# Editing a nanobody against a Bradyrhizobium protein

The target was a Bradyrhizobium protein containing a regulator of ribonuclease activity B domain.

Target sequence: MCEKRHRSPSSDWPRNSDGDVLRSMAKRGFDFSLPHEIDFNIDFQAWPPPAEAIQLLRSKCQDVKIYDEGQYVQLRINAHVTYEFVIRTQADFSEQMKAFGGVCESWGVFYMPFKPEA

Starting nanobody, numbered sequentially along the chain: EVQLQASGGGFVQPGGSLRLSCAASGASFSTGIMGWFRQAPGKEREFVSAIFLGDDDRHYYADSVKGRFTISRDNSKNTVYLQMNSLRAEDTATYYCAWMSRKSTDNEFDYWGQGTQVTVSS

In silico complex, binder last:
Amino acid sequence: MCEKRHRSPSSDWPRNSDGDVLRSMAKRGFDFSLPHEIDFNIDFQAWPPPAEAIQLLRSKCQDVKIYDEGQYVQLRINAHVTYEFVIRTQADFSEQMKAFGGVCESWGVFYMPFKPEA
Amino acid sequence: EVQLQASGGGFVQPGGSLRLSCAASGASFSTGIMGWFRQAPGKEREFVSAIFLGDDDRHYYADSVKGRFTISRDNSKNTVYLQMNSLRAEDTATYYCAWMSRKSTDNEFDYWGQGTQVTVSS
Repeated sequence: MCEKRHRSPSSDWPRNSDGDVLRSMAKRGFDFSLPHEIDFNIDFQAWPPPAEAIQLLRSKCQDVKIYDEGQYVQLRINAHVTYEFVIRTQADFSEQMKAFGGVCESWGVFYMPFKPEA
Repeated sequence: EVQLQASGGGFVQPGGSLRLSCAASGASFSTGIMGWFRQAPGKEREFVSAIFLGDDDRHYYADSVKGRFTISRDNSKNTVYLQMNSLRAEDTATYYCAWMSRKSTDNEFDYWGQGTQVTVSS
């Protein structure tokens, strides 16, 4: 269930890879007040992942993509981008995929305007 | 690692059309996003269009080209196309294609092709 109220962005994000990504997004003018399609990437120790892993992911997320050429699974979730959300989501799916050799350690959002370089 | 070859530029009158191509090699094509940028002399490079590759239908256009340009892909040829219709003098620029991984989180293109010149003049 989506939240009714947007949270304001925080400049006090922790000094880690997720916090660094959020700071970069803020610097580039990302609109944290709107929901976005957030891509969460799940890598597996062996490819392809077991069918049971995919079934579990599809029971939790409507948009599950399997990218054979890149050997990863991607979850696309519409939500507001916050530090708490991206950390919790990565941790939750890592725990759920642990028995299948999967881990969720990266995420991203693609937004306009695209820029050539920072 | 990723190598990009842009082509299809040329001279055209206002209102005309051109089709640009960008062929990729080296890296897995379907794991990325291909973009078009352009740069006129004395101006900064600006975004034109982008398309997700493989089994993803997301695509984007700059407001200045929306409705006139169409981006598309042929995954079997590792190639992206930019169909440019209703060309105007202000579309005159060197057009560059670029690629980034879809697992990227910084929204920046890391691999760039050589440019292809588009000149719209009466």

All structures and changes in binding reported here were computed, not measured.

Design 1. R102N/F109H changed two CDR3 residues of the starting nanobody, the first template. R102 had hydrogen-bonded to target Y67 and rested against Y72, while F109 lay against target F114. Seemingly, predicted affinity was higher than the template's. Neither new residue made firm contact, but the binder repositioned, bringing its F47 and A50 onto target F110. That fit may explain the gain, though neither edit could be credited alone. This design became the template.

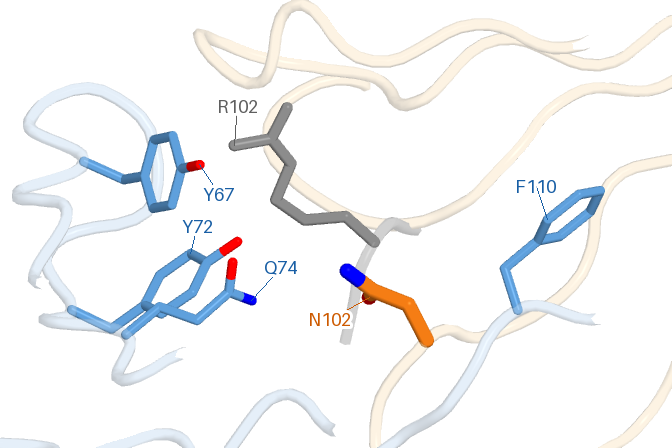
R102N near target Y67, Y72, Q74 and F110, with the old side chain gray, the new one orange and target residues blue. Each close-up shows one of several predicted models, with close polar atoms joined by dashes; the text goes by what most predictions agree on, which may be fewer bonds.

Design 2. G54R replaced a CDR2 glycine that only grazed target E69. Put simply, the binder was predicted to stick far less tightly. The arginine formed a salt bridge with E69, while binder D110 lost a hydrogen bond to the target's E117 backbone. Perhaps the loop needed glycine's flexibility more than another charge pair.

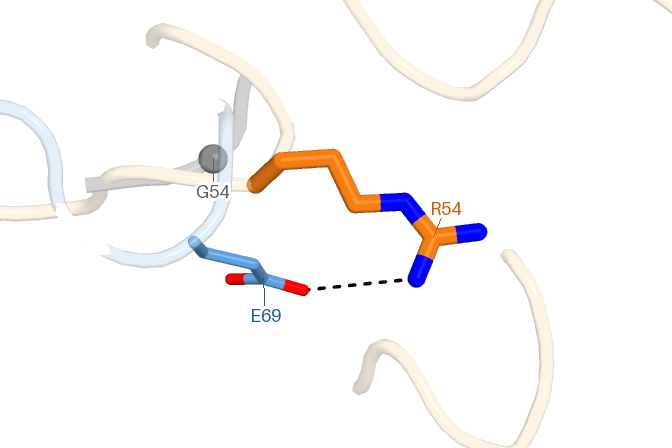
G54R beside target E69.

Design 3. R58Q/N102Q altered CDR2 and CDR3. R58 had formed salt bridges with target E37 and D39, hydrogen-bonded to Q74 and lain against R76; N102 had only brushed the target. With both edits in place, predicted binding was far weaker than the template's. No reliable complex emerged. Losing the charge that paired with two acids was a plausible cause, although N102Q may have contributed.

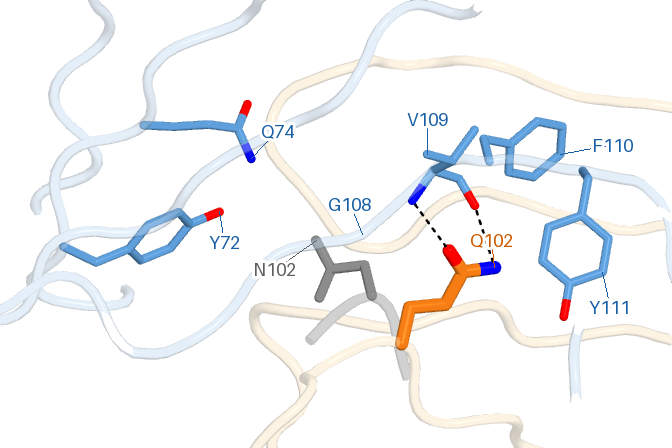
N102Q near target Y72, Q74, G108 and F110.

Design 4. D110S removed a CDR3 carboxylate from a residue that paired with target R28 and hydrogen-bonded to the E117 backbone. The edit greatly hurt predicted binding. Serine held no lasting contact, and the binder moved, gaining some interactions but losing those of its R58 with target E37 and Q74. The aspartate probably helped anchor the whole arrangement.

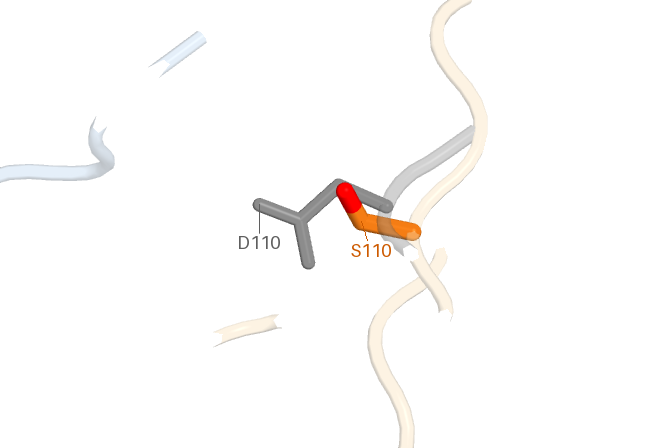
D110S, with the old binder laid onto the new pose and no target residue close enough to draw.

Design 5. F29E/R58S changed a CDR1 phenylalanine that skimmed target E69, along with the arginine bridging target E37 and D39. Predicted affinity appeared far lower than the template's. The binder could not be placed with confidence. Serine could not replace those salt bridges, and the glutamate may also have been repelled by E69.

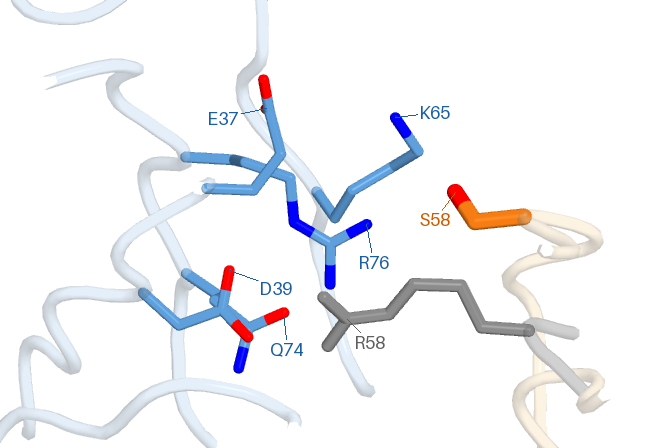
R58S near target E37, D39, Q74 and R76.

Design 6. R58G alone removed the CDR2 side chain that reached target E37, D39, Q74 and R76. In short, the binder was expected to hold on far less tightly. Its placement was uncertain. This single edit showed that position 58 mattered in itself, probably through arginine's charge and hydrogen bonds, though glycine may also have loosened the backbone.

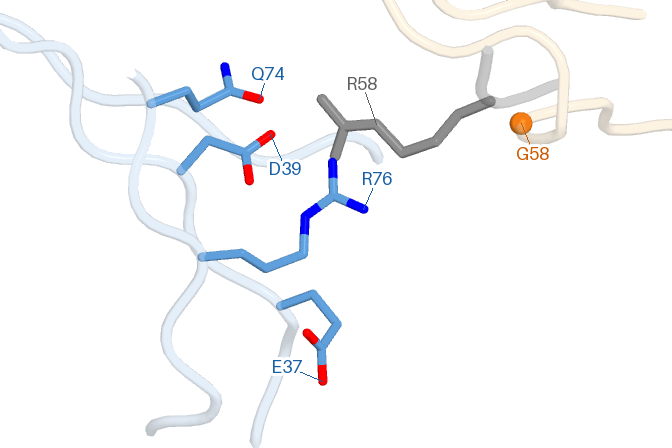
R58G near target E37, D39, Q74 and R76.

Design 7. R58S/E108L replaced the same acid-pairing arginine and a CDR3 glutamate that lightly touched target E117. With these edits, modelled binding was much weaker than the template's. No dependable structure resulted. Losing R58 was likely enough, leaving the leucine's effect unknown.

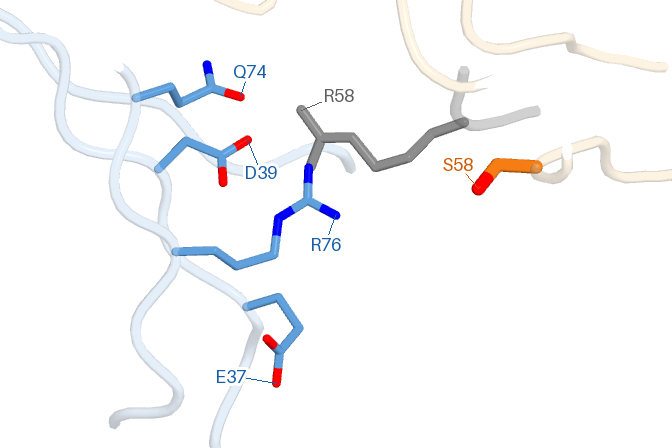
R58S near target E37, D39, Q74 and R76.

Design 8. F52W enlarged a CDR2 ring that rested on target F110. This sharply hurt predicted binding. The variant found no convincing position on the target. Tryptophan kept the aromatic character, so its extra bulk was the likelier problem.

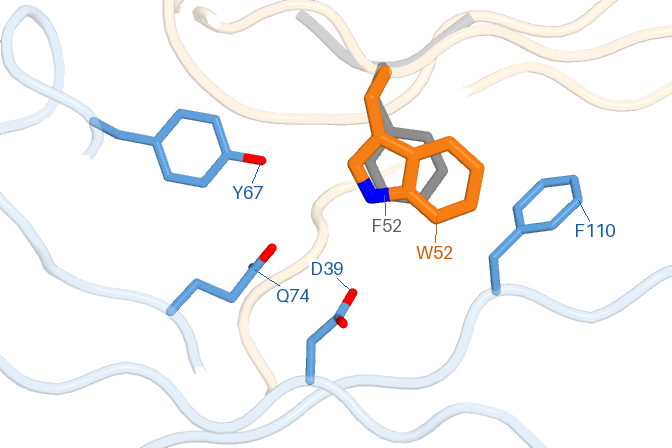
F52W near target D39, Y67, Q74 and F110.

Design 9. F52W/D56N enlarged that ring beside target F110 and neutralized a CDR2 aspartate that touched target Y67 and paired with R76. Computed affinity was seemingly far below the template's. The complex was again uncertain. Since F52W had done this alone, the result showed only that D56N did not rescue it.

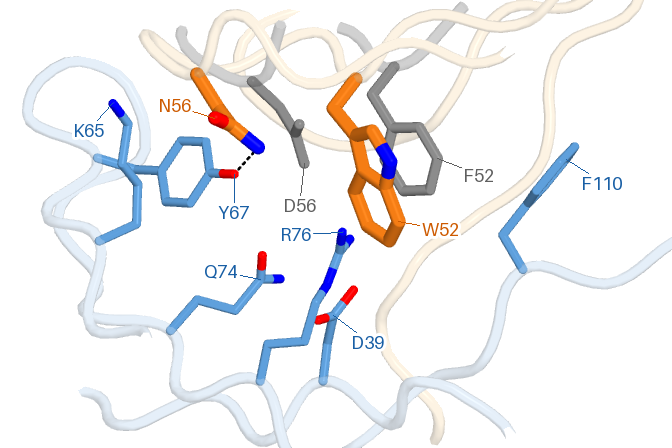
F52W/D56N near target Y67, Q74, R76 and F110.

Design 10. D56P put proline in place of the aspartate contacting target Y67 and R76. Put simply, the binder was predicted to stick less tightly. Proline made no sustained contact. Binder R73 gained a salt bridge with target E69, but binder R58 lost its bridge to target E37. The missing negative charge and a stiffer loop could both have contributed.

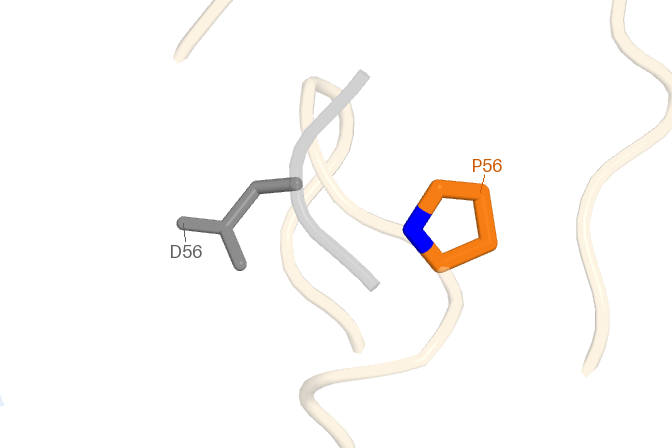
D56P, with the old binder laid onto the new pose and no target residue close enough to draw.

Design 11. T31L/K103Y changed a CDR1 threonine at the fringe of target G70 and Y72, and a CDR3 lysine lying against target N41. With both in place, predicted binding was far weaker than the template's. No trustworthy arrangement was found. Either bulkier residue might have crowded the interface, but the contacts did not settle the cause.

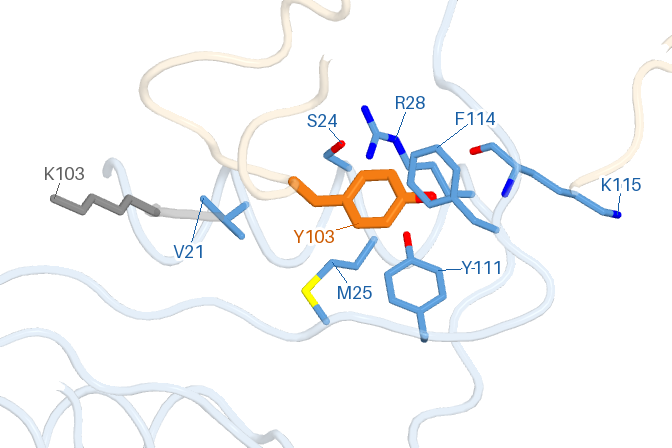
K103Y, laid onto the template's pose, near target V21, S24, R28 and Y111.

Design 12. D56Y exchanged the CDR2 aspartate beside target Y67 and R76 for an aromatic residue. The exchange badly hurt computed binding. The binder's position could not be established. Like proline, tyrosine gave up the salt bridge, and its size may have added a clash.

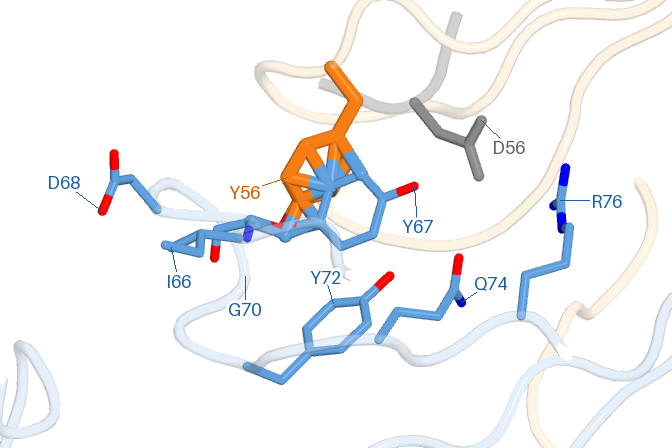
D56Y near target Y67, Q74 and R76.

Design 13. S104H/E108W altered two CDR3 residues. S104 had touched target V21 and W107, sharing a backbone hydrogen bond with the latter; E108 had grazed target E117. Predicted affinity seemed lower than the template's. The tryptophan settled against target F110 and F114, but the histidine lost the backbone bond. As the binder shifted, its R58 and D110 lost salt bridges to target E37 and R28, respectively. These losses probably outweighed the aromatic packing.

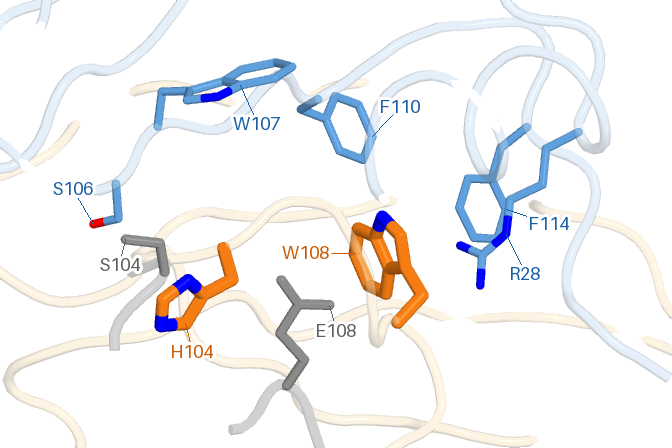
S104H/E108W near target R28, W107, F110 and F114, with the old binder laid onto the new pose.

Design 14. D55N/D56N neutralized two CDR2 aspartates touching target Y67. D55 had also sat against the like-charged target E69, while D56 paired with target R76. In plain terms, the binder was expected to stick far less tightly. No credible complex formed in the prediction. Any relief from repulsion was perhaps smaller than the cost of losing the salt bridge.

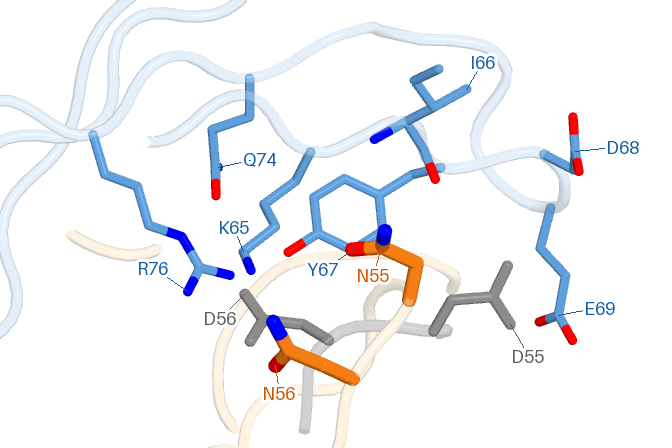
D55N/D56N, laid onto the template's pose, near target Y67, E69 and R76.

Design 15. D55W/R58K replaced the CDR2 aspartate against target Y67 and E69, and the arginine bridging target E37 and D39. With this pair, modelled binding was much weaker than the template's. The binding geometry remained unresolved. Lysine kept the charge but lacked arginine's broad hydrogen-bonding group; the bulky tryptophan could equally have been responsible.

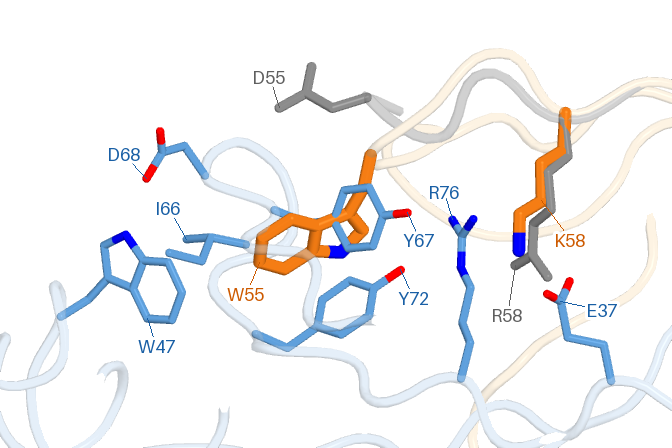
D55W/R58K, laid onto the template's pose, near target E37, Y67 and R76.

Design 16. I33Y changed a CDR1 isoleucine that lay against target F110. The edit greatly helped predicted binding. Tyrosine kept that contact, and the binder resettled. Its F52 moved from target F110 to Y67, its D55 hydrogen-bonded to Y67, and its S30 made a backbone hydrogen bond to target Y72. Binder D56 gave up its contacts, including the salt bridge. A broad aromatic ring probably suited F110 better and allowed this new fit. This design became the template.

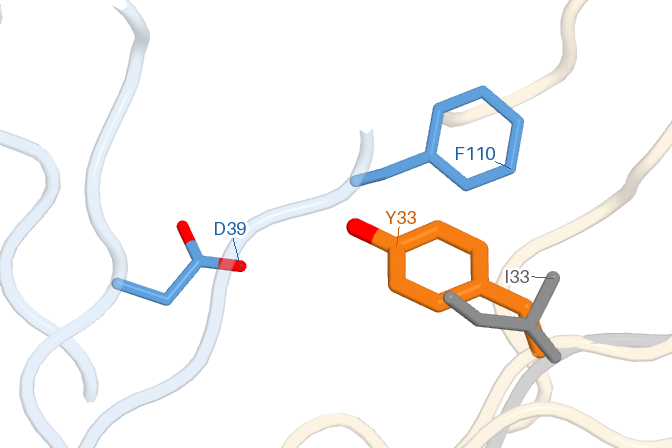
I33Y near target D39 and F110.

Design 17. T31V/G54W changed the CDR1 threonine now resting on target Y72 and the CDR2 glycine just brushing target Y67. Seemingly, predicted affinity was far lower than the new template's. Valine stayed on Y72 and tryptophan reached target E69, but binder S30, N75 and N102 each lost a hydrogen bond. As with G54R, a large residue at 54 may have distorted the loop, though T31V could share the blame.

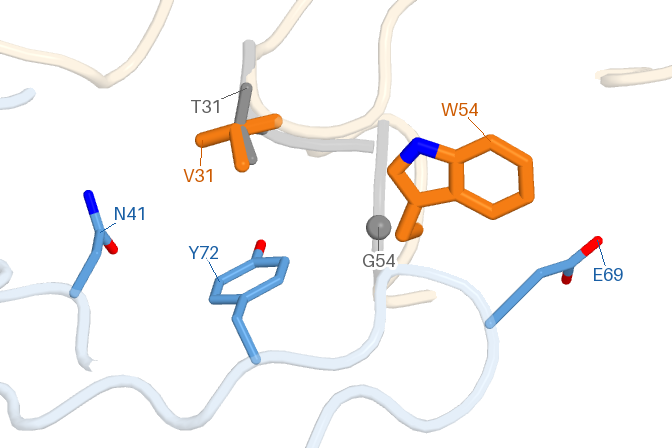
T31V/G54W near target N41, E69 and Y72.

Design 18. D110Y replaced the CDR3 aspartate paired with target R28. Put simply, the binder was predicted to grip far less tightly. It could not be positioned reliably. Small serine and large tyrosine had both fared poorly here, pointing to a need for the negative charge.

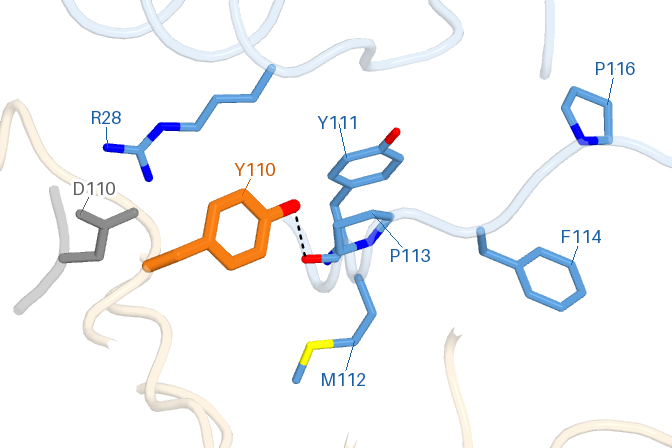
D110Y near target R28, F114 and P116.

Design 19. S30D/Y33H changed two CDR1 residues: S30 had a backbone hydrogen bond with target Y72, and Y33 rested on target F110. With both in place, predicted binding was far weaker than the template's. Those contacts survived, and the aspartate added a hydrogen bond to the target's G70 backbone, but binder N102 lost interactions with target D39 and N41. The smaller, more polar histidine may have suited F110 less well, although the edits were not separated.

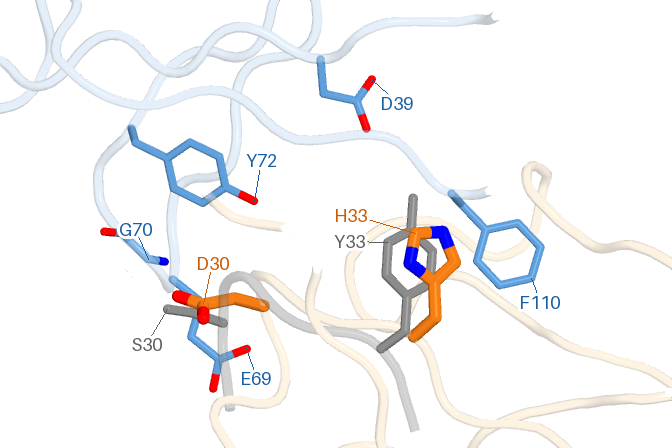
S30D/Y33H near target D39, G70, Y72 and F110.

The best was design 16, carrying I33Y/R102N/F109H. It had a confidently modelled interface and far stronger predicted binding than the starting nanobody.

Final sequence: EVQLQASGGGFVQPGGSLRLSCAASGASFSTGYMGWFRQAPGKEREFVSAIFLGDDDRHYYADSVKGRFTISRDNSKNTVYLQMNSLRAEDTATYYCAWMSNKSTDNEHDYWGQGTQVTVSS

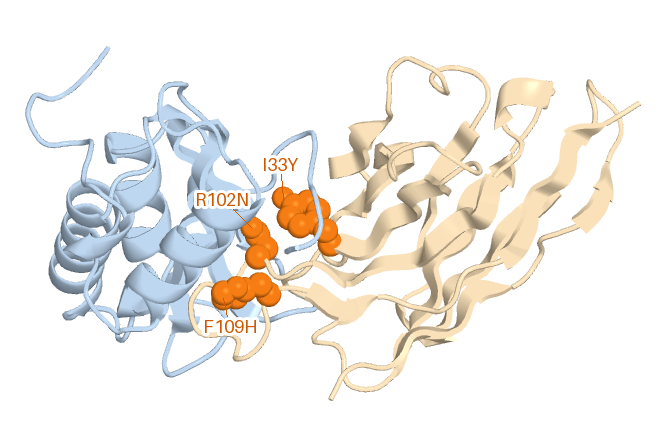
The final complex, with the target pale blue, the binder pale orange and side chains differing from the start as orange spheres.

For this target, the predictions favored aromatic and hydrophobic cover over its F110, M112, F114 and P116. Binder Y33 at F110 was the clearest single gain, alongside F37, F47, A50, Y60, M100 and W112. Binder F52 and T31 covered target Y67 and Y72, respectively.

They also favored two charged anchors: arginine at binder 58 facing target D39 and Q74, and aspartate at binder 110 facing target R28. In CDR3, small polar N102 and S104 hydrogen-bonded to the target's strands, and H109 reached its helix at D20, V21 and S24 in the final model, though none of these three was tested alone.

The predictions argued against removing either anchor, enlarging binder F52 or G54, or replacing binder D56, although its salt bridge proved dispensable after I33Y. A new contact was generally not worth having when it disturbed the existing ones.